# Edit by edit: a nanobody against a HicA family toxin

The surface our binder covers is a patch of helix, strand and loop on a bacterial HicA family toxin, from a type II toxin-antitoxin system. It mixes greasy side chains with charged ones and includes the tail of the chain.

Target sequence: MSKKEKLLRRFLSRPTDFTWDELVSLLGGFNFNLNNSSGSSHCCFVSGDDPSKVIRTCRPHPSPILKNYQIREIIKFLEEEELLP

Starting nanobody: EVQLVESGGGLVQAGDSLRLSCTASGRTSSIALVAWFRQAPGKEREFVSVIRWFFGLTDYADSVRGRFSISADSAKNTVYLQMNSLKPEDTAVYYCAVRRTSYFRGIGDEDEYDHWGQGTQVTVSS

Predicted structure:
């Protein structure tokens, strides 16, 4: 099982220790790339496949560990966009 | 340009196994999904299986689920279709195809795929 495959399985398990850097790597594998240069004051991940598709989420502070609601919202997005089978 | 080459086809007996390979070359960084389709004589091309490049997320047509397994070796730009418990009804030309979009909507629609291989013949005798 590849590192990316293991990372996705871990994310879908709704872990309590998933970091921002892990999220950047995971979403990059779906061709969602972090974009801090927009006119927005918030971080977002933009789809390279369809620039109208955006995941808006912020790096958590002070810990880099994602909040539970961030994980839930991103999983919902992946399901609704049919990025998971 | 992306180019796809299938291999591994042949003549086998019912109950046998066979492994097909699809090797991609050229502009492979744009590939999101790799699928196998098959076309039996006189029939329309039908979806068999699909894999998401890098994540190992898969789906299968009902007719092959549990017998066929799709996998990828991204270091070799190669996707495999392991076909177990082969039946005469599995006789077809097998094609690999690639698409740039990563969502699973429309995976059975051949018009959604950008590039196709030449095909490899699989013949299963009783």
């Amino acid at each position: 099982m590849s590192k990316k495959e293991k990372l996705l399985r871990r994310f879908l398990s709704r872990p309590t220790d998933f970091t921002w850097d892990e999220l950047v790597s995971l979403l990059g594998g779906f061709n969602f790339n972090l974009n801090n240069s927009s006119g927005s004051s918030h971080c977002c991940f933009v789809s390279g496949d369809d620039p109208s598709k955006v995941i808006r989420t912020c790096r958590p502070h002070p810990s880099p560990i994602l909040k539970n609601y961030q994980i839930r919202e991103i999983i919902k997005f992946l399901e609704e966009e049919e990025l998971l089978p | 340009e992306v180019q796809l080459v299938e291999s591994g086809g042949g003549l086998v007996q019912a109950g046998d196994s066979l492994r097909l390979s699809c090797t991609a070359s050229g502009r492979t960084s744009s590939i999101a999904l790799v699928a196998w389709f098959r076309q039996a004589p006189g029939k329309e091309r039908e979806f068999v299986s699909v894999i998401r490049w890098f994540f190992g997320l898969t789906d299968y047509a009902d007719s092959v689920r549990g017998r066929f397994s799709i996998s990828a070796d991204s270091a070799k730009n190669t996707v495999y279709l392991q076909m177990n418990s082969l039946k005469p009804e599995d006789t077809a030309v097998y094609y690999c195809a690639v698409r740039r979009t990563s969502y699973f909507r429309g995976i059975g629609d051949e018009d959604e795929y950008d590039h196709w291989g030449q095909g490899t013949q699989v013949t299963v005798s009783s």

Residues are numbered sequentially along each chain, without an antibody numbering scheme. Every structure here is computed, and every effect comes from comparing predicted interfaces rather than from measurement. Each mutant is built on the running best, initially the starting nanobody, and compared with it.

## 1. F55I + F104Y

Problem: The binder's Phe55, in CDR2, rests against target Lys4, Leu8, Leu26, Gly29 and Phe30. Its Phe104, in CDR3, pairs backbones with target Glu82 and lies on Leu83, Leu84 and Pro85. If F55I + F104Y went into the binder, would the complex be more or less stable?

Solution: Less stable, by prediction, with no reliable binding pose. Isoleucine may underfill the first site, or tyrosine's hydroxyl may suit the second poorly.

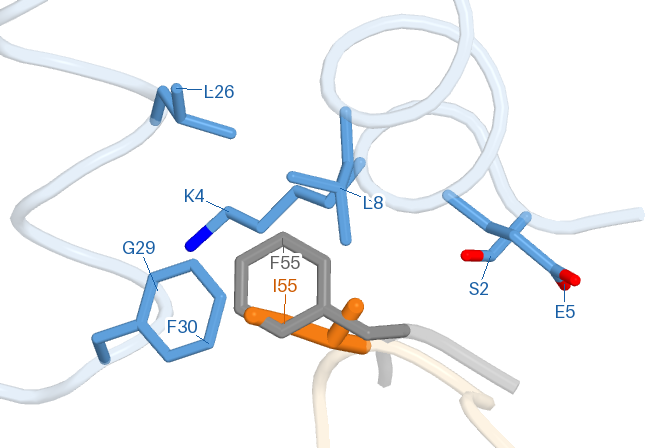
F55I near target Lys4, Leu8, Leu26 and Phe30, with the old side chain gray, the new one orange and the target's residues blue. Throughout, dashed lines are the polar contacts of just the one model drawn; the discussion ignores those that don't recur across predictions.

## 2. F55P + F104I

Problem: The same binder rings, Phe55 by target Leu26 and Phe104 on the target's tail, become proline and isoleucine. Is F55P + F104I a gain or a loss for binding?

Solution: Seemingly a loss, as modelled, and the binder cannot be placed with confidence. Both replacements are nonpolar, so greasiness alone appears insufficient. Proline also restricts the backbone.

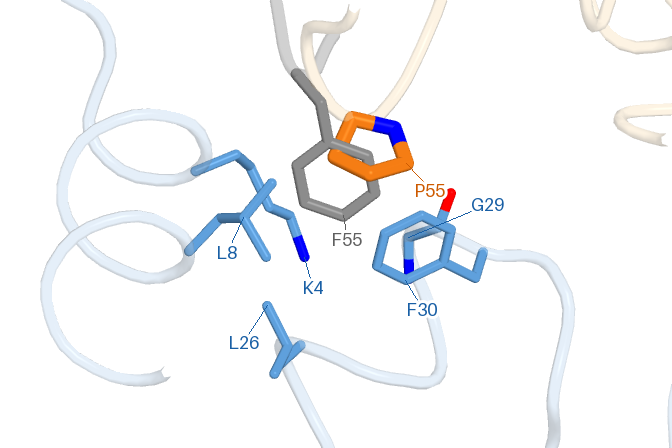
F55P, overlaid on the earlier pose, with target Lys4, Leu8, Leu26 and Phe30.

## 3. L57N + S102T

Problem: The binder's Leu57, in CDR2, nestles against target Leu8, Leu84 and Pro85, while Ser102, in CDR3, hydrogen-bonds to target Asp49. Does L57N + S102T affect binding?

Solution: It seems to: predicted binding weakens, and the pose is uncertain. Threonine keeps a hydroxyl, whereas asparagine brings a polar amide to nonpolar neighbours, making it the likelier, though unproven, cause.

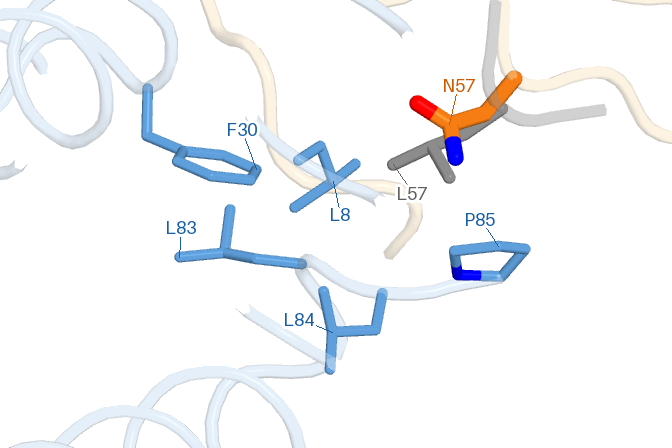
L57N with target Leu8, Phe30, Leu84 and Pro85.

## 4. F55L + T58I

Problem: The binder's Phe55 lies against the target's helices, and nearby Thr58 only grazes target Pro85. Suppose the running best acquires F55L + T58I. Which way does binding move?

Solution: Downward, the prediction says, with no dependable pose. Leucine may lack the flat face to span Phe55's site, though T58I could contribute.

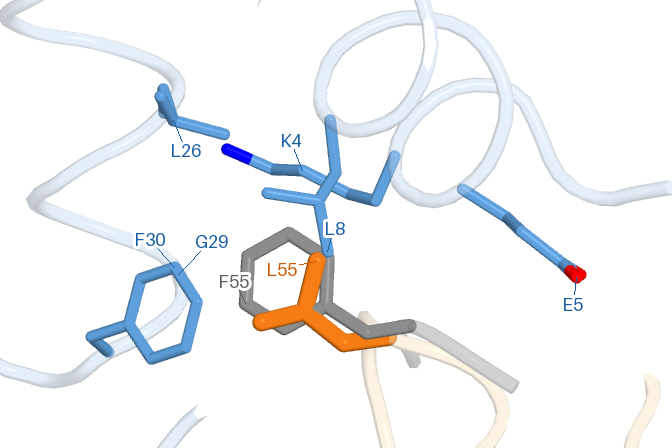
F55L with target Lys4, Leu8, Leu26 and Phe30.

## 5. F55E + R105Y

Problem: The binder's Phe55 has largely nonpolar partners. Its Arg105, in CDR3, leans on target Glu82 and hydrogen-bonds to it through the backbone. Would F55E + R105Y make the complex more or less stable?

Solution: Less stable in the model, which settles on no clear pose. Burying glutamate among leucines is probably costly, and tyrosine removes a positive charge from beside an acidic stretch.

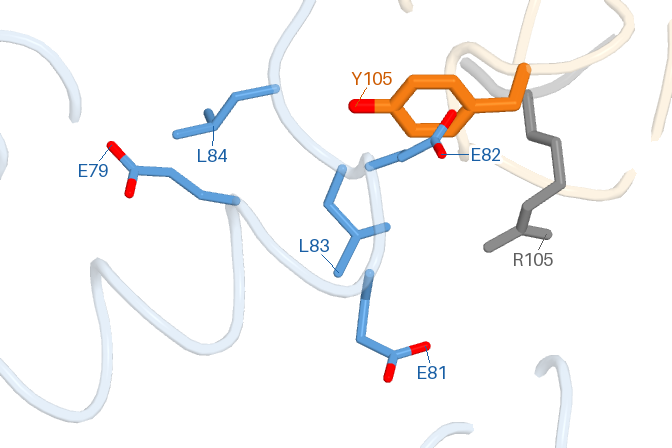
R105Y, overlaid on the earlier pose, with target Glu79, Glu81 and Glu82.

## 6. T101S + Y103S

Problem: In the binder's CDR3, Thr101 brushes target Asp49 and Tyr103 rests on target Leu83. Would you call T101S + Y103S a gain or a loss?

Solution: Seemingly neither; it computes as a wash, so the starting nanobody stays. Ser101 still brushes Asp49, and Ser103 hydrogen-bonds to the backbone of target Glu81. The binder's Ser102 gains a backbone hydrogen bond with Asp49, while Arg105 loses its own with Glu82. These trades may cancel.

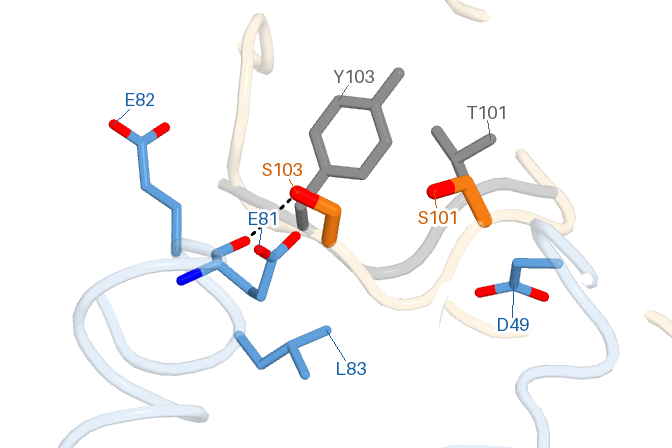
Y103S and T101S with target Asp49, Glu81 and Leu83.

## 7. T58W + F104S

Problem: The binder's Thr58 scarcely meets target Pro85, while Phe104 covers target Leu83 through Pro85. Does T58W + F104S change how the binder holds on?

Solution: Apparently so: predicted binding weakens, without a trustworthy pose. Serine cannot cover the tail as a ring does, and bulky tryptophan may bring trouble of its own.

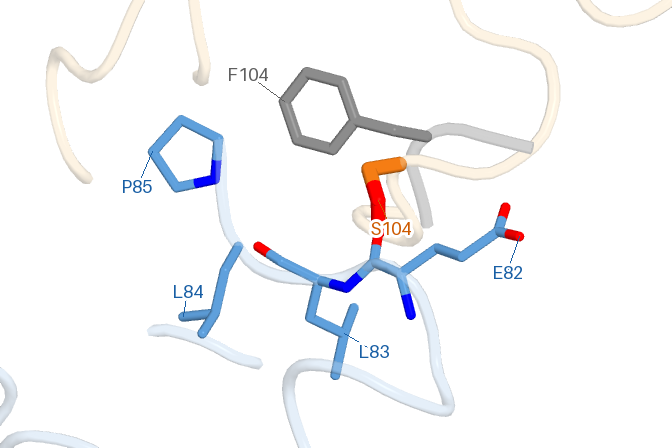
F104S with target Glu82, Leu83, Leu84 and Pro85.

## 8. F54V + Y103S

Problem: The binder's Phe54, in CDR2, makes a backbone hydrogen bond with target Ser2, and Tyr103 lies on target Leu83. With F54V + Y103S, where does binding go?

Solution: Upward, by prediction, and this mutant becomes the running best. Val54 sits against target Lys4. Ser103 again bonds to the Glu81 backbone, with the same shifts at binder residues 102 and 105 as in mutant 6. Since that mutant is neutral, valine's fit against lysine's hydrocarbon stem is a plausible explanation, although neither edit is tested alone.

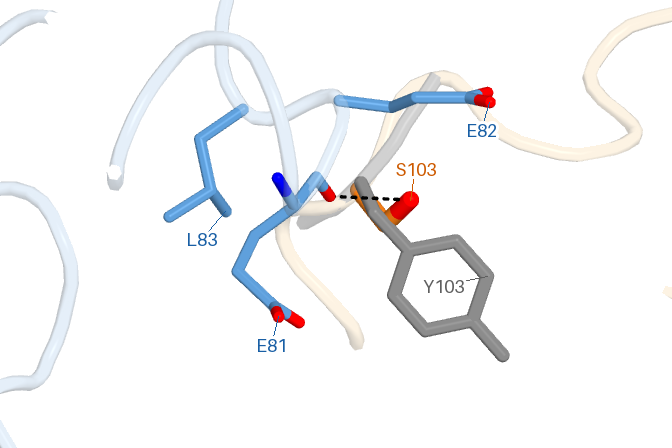
Y103S with target Glu81, Glu82 and Leu83.

## 9. F55R + T101R

Problem: The binder's Phe55 sits between target Lys4 and a nonpolar cluster, and Thr101 skims target Asp49. If F55R + T101R went in, would the complex be more or less stable?

Solution: Far less stable, as computed, with no credible pose. Arginine at 55 would bring charge among greasy residues and close to a positive lysine. Any attraction between Arg101 and Asp49 seems not to compensate.

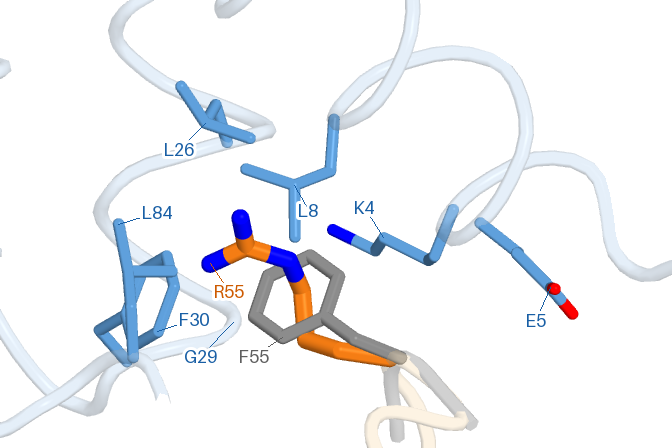
F55R, overlaid on the earlier pose, with target Lys4, Leu8, Leu26 and Phe30.

## 10. R52N + T101N

Problem: The binder's Arg52, in CDR2, hydrogen-bonds to the backbone of target Gly29, and Thr101 just reaches target Asp49. Is R52N + T101N a gain or a loss?

Solution: A large predicted gain, and both edits enter the running best. Asn52 has no steady partner on the target, and Asn101 still only brushes Asp49. The binder's Ser102 even loses a hydrogen bond to Asp49, and Phe104 its packing on target Leu84. The contacts do not explain this result.

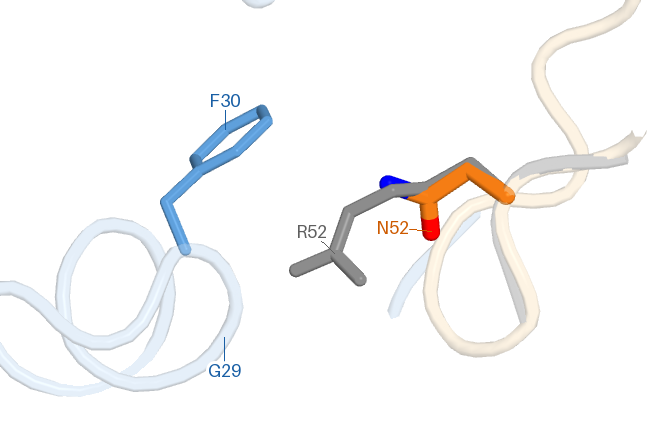
R52N with target Gly29 and Phe30.

## 11. S102P + S103F

Problem: The binder's Ser102 now only grazes target Phe30, Asp49, Glu82 and Leu83, while Ser103 bonds to the Glu81 backbone. Does S102P + S103F affect binding?

Solution: It seems to: modelled binding improves, and we carry both edits forward. Pro102 presses on target Asp49 and Leu83, and Phe103 on Phe32, Lys53, Glu81 and Leu83. The binder's Phe104 adds packing on Glu82. Its Arg105 loses a hydrogen bond to the target's Glu80 backbone and comes near the like-charged Lys53. Broader packing, perhaps with a stiffer loop, probably outweighs those costs.

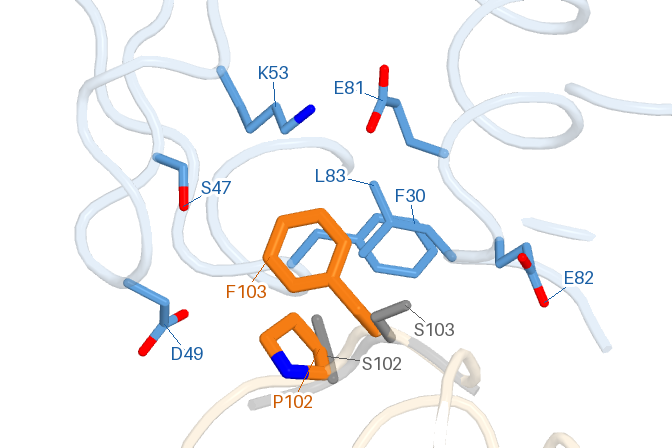
S103F and S102P with target Asp49, Lys53, Glu81 and Leu83.

## 12. R100S + R105G

Problem: The binder's Arg100, in CDR3, hardly touches target Asp49. Arg105, though near target Lys53, lies against Glu81, forming a salt bridge and bonding to its backbone. Which way would R100S + R105G move binding?

Solution: Steeply downward, by prediction, and the pose becomes unreliable. Glycine cannot make the salt bridge and may loosen the loop, though the loss of Arg100 could also matter.

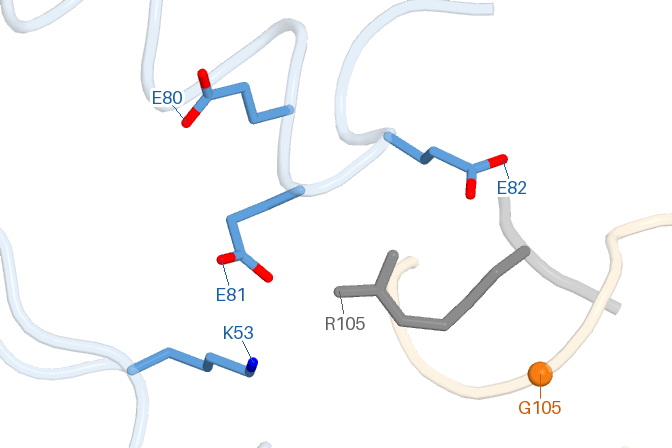
R105G, overlaid on the earlier pose, with target Lys53, Glu81 and Glu82.

## 13. R100T + F103Y

Problem: The binder's Arg100 is at the fringe of target Asp49, and Phe103 is tucked among target Phe32, Lys53, Glu81 and Leu83. Would R100T + F103Y leave the complex more or less stable?

Solution: Less stable, as modelled. Thr100 stays at the fringe. Tyr103 hydrogen-bonds to target Ser47 and keeps Glu81 and Leu83, but gives up Phe32 and Lys53. Elsewhere, binder Val54 leaves target Gly29 and Pro102 leaves Asp49, while Phe104 regains Leu84 and Arg105 moves away from Lys53. The new bond may not repay the lost packing, but R100T could share the blame.

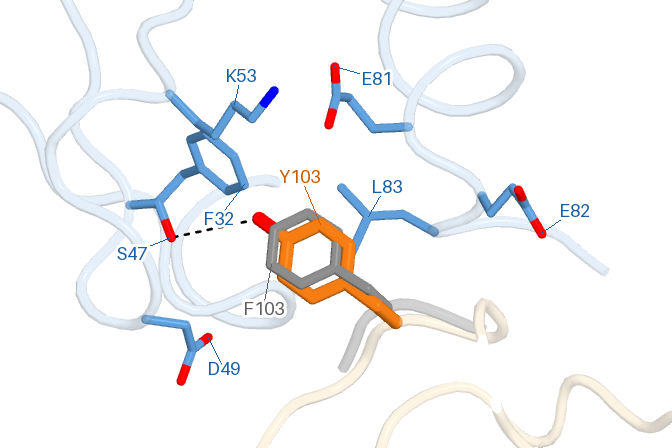
F103Y with target Phe32, Ser47, Lys53, Glu81 and Leu83.

## 14. L57P + R100K

Problem: The binder's Leu57 now contacts target Leu8, Phe30, Leu84 and Pro85, while Arg100 skims target Asp49. In your view, is L57P + R100K a gain or a loss?

Solution: A large computed loss. Pro57 keeps only Leu8 and Pro85, and binder Val54 slips off target Gly29. Lys100 forms a salt bridge with Asp49, but an exposed ion pair probably cannot make up for thinner nonpolar packing.

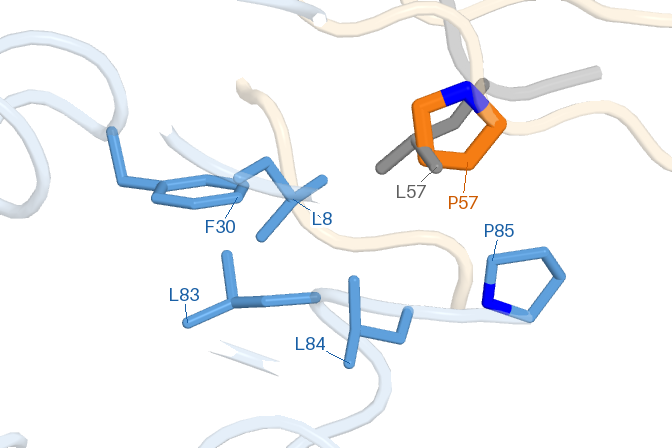
L57P with target Leu8, Phe30, Leu84 and Pro85.

## 15. R100K + P102H

Problem: The binder's Arg100 lightly meets target Asp49, and Pro102 sits on Asp49 and Leu83. Does R100K + P102H affect binding?

Solution: It doesn't appear to in the prediction, so the running best stands. Lys100 only brushes Asp49 this time. His102 lies against target Phe30 and Asn31 and hydrogen-bonds to Asp49, including through the backbone, while binder Phe103 also reaches Asp49. This looks like an even exchange. Lysine being tolerated here also points to L57P as the main liability in mutant 14.

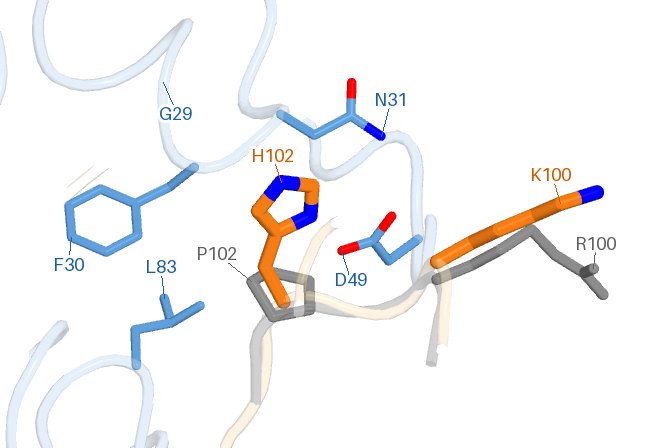
P102H and R100K with target Phe30, Asn31, Asp49 and Leu83.

## 16. L57N + R105F

Problem: The binder's Leu57 is lodged among target Leu8, Phe30, Leu84 and Pro85, and Arg105 pairs with target Glu81. If the running best acquires L57N + R105F, where does binding go?

Solution: Sharply downward, the model suggests, with no convincing pose. A polar group arrives at a greasy site and a greasy group at a charged one, so either mismatch could be responsible.

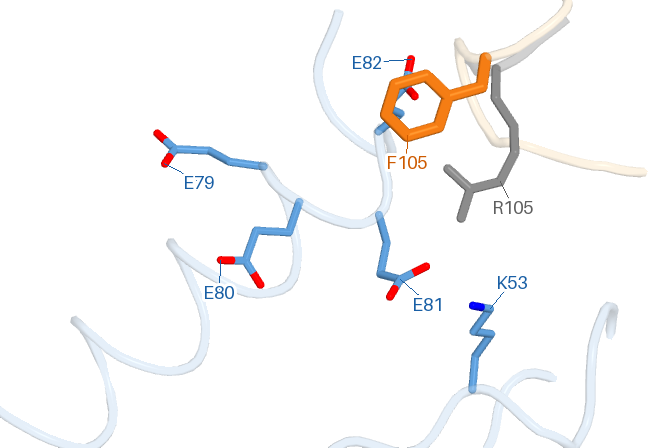
R105F, overlaid on the earlier pose, with target Lys53, Glu80, Glu81 and Glu82.

## 17. F103Y + F104L

Problem: The binder's Phe103 contacts target Phe32, Lys53, Glu81 and Leu83. Phe104 pairs backbones with target Glu82 and rests on it, Leu83 and Pro85. With F103Y + F104L, is the complex more or less stable?

Solution: Much less stable, by prediction. Tyr103 again trades Phe32 and Lys53 for a bond to Ser47. Leu104 keeps the backbone pairing but swaps Leu83 for Leu84. Binder Pro102 also stops packing on target Asp49, and Arg105 on Glu81. The two edits together probably spoil the close fit of CDR3.

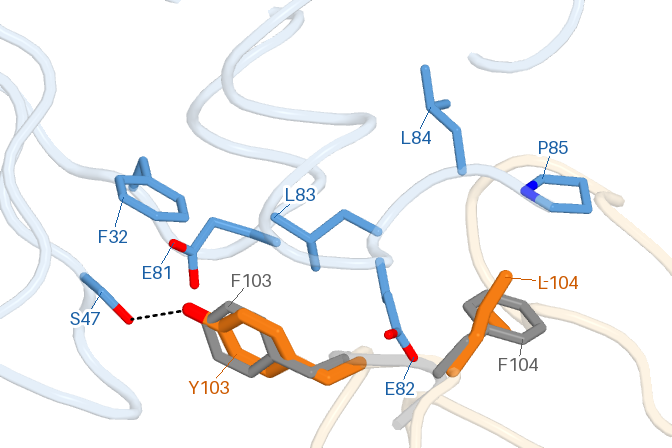
F103Y and F104L with target Phe32, Ser47, Glu82, Leu83 and Pro85.

## What this target wants

The best design overall is mutant 11, which differs from the start by R52N + F54V + T101N + S102P + Y103F. It has a confidently modelled interface and is predicted to bind far better than the starting nanobody.

Final sequence: EVQLVESGGGLVQAGDSLRLSCTASGRTSSIALVAWFRQAPGKEREFVSVINWVFGLTDYADSVRGRFSISADSAKNTVYLQMNSLKPEDTAVYYCAVRRNPFFRGIGDEDEYDHWGQGTQVTVSS

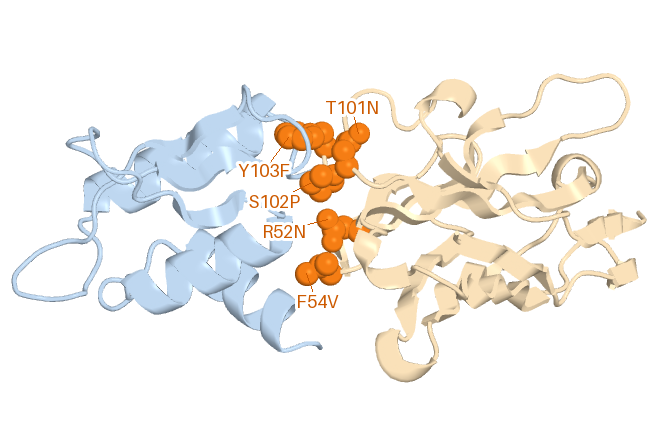
The whole final complex, with the target pale blue, the binder pale orange and side chains that differ from the start as orange spheres.

Every mutant carries paired edits, so preferences at single positions are inferences. In the binder's CDR2, the predictions favor phenylalanine at 55 and leucine at 57, covering the target's nonpolar patch around Leu8 and Phe30, with compact valine at 54 against Lys4. Asparagines at 52 and 101 are favored together, for reasons the contacts leave open.

In CDR3, the predictions favor phenylalanine at 103, reaching target Phe32 and Leu83, and at 104, lying along the target's tail with its backbone bonded to Glu82. They also favor arginine at 105, paired with target Glu81. Position 102 takes proline, with histidine alongside Lys100 doing about as well.

The predictions argue against replacing Phe55, Phe104 or Arg105, putting asparagine or proline at 57, or adding a hydroxyl to Phe103. Above all, they discourage giving up close nonpolar packing for an extra hydrogen bond or an exposed salt bridge.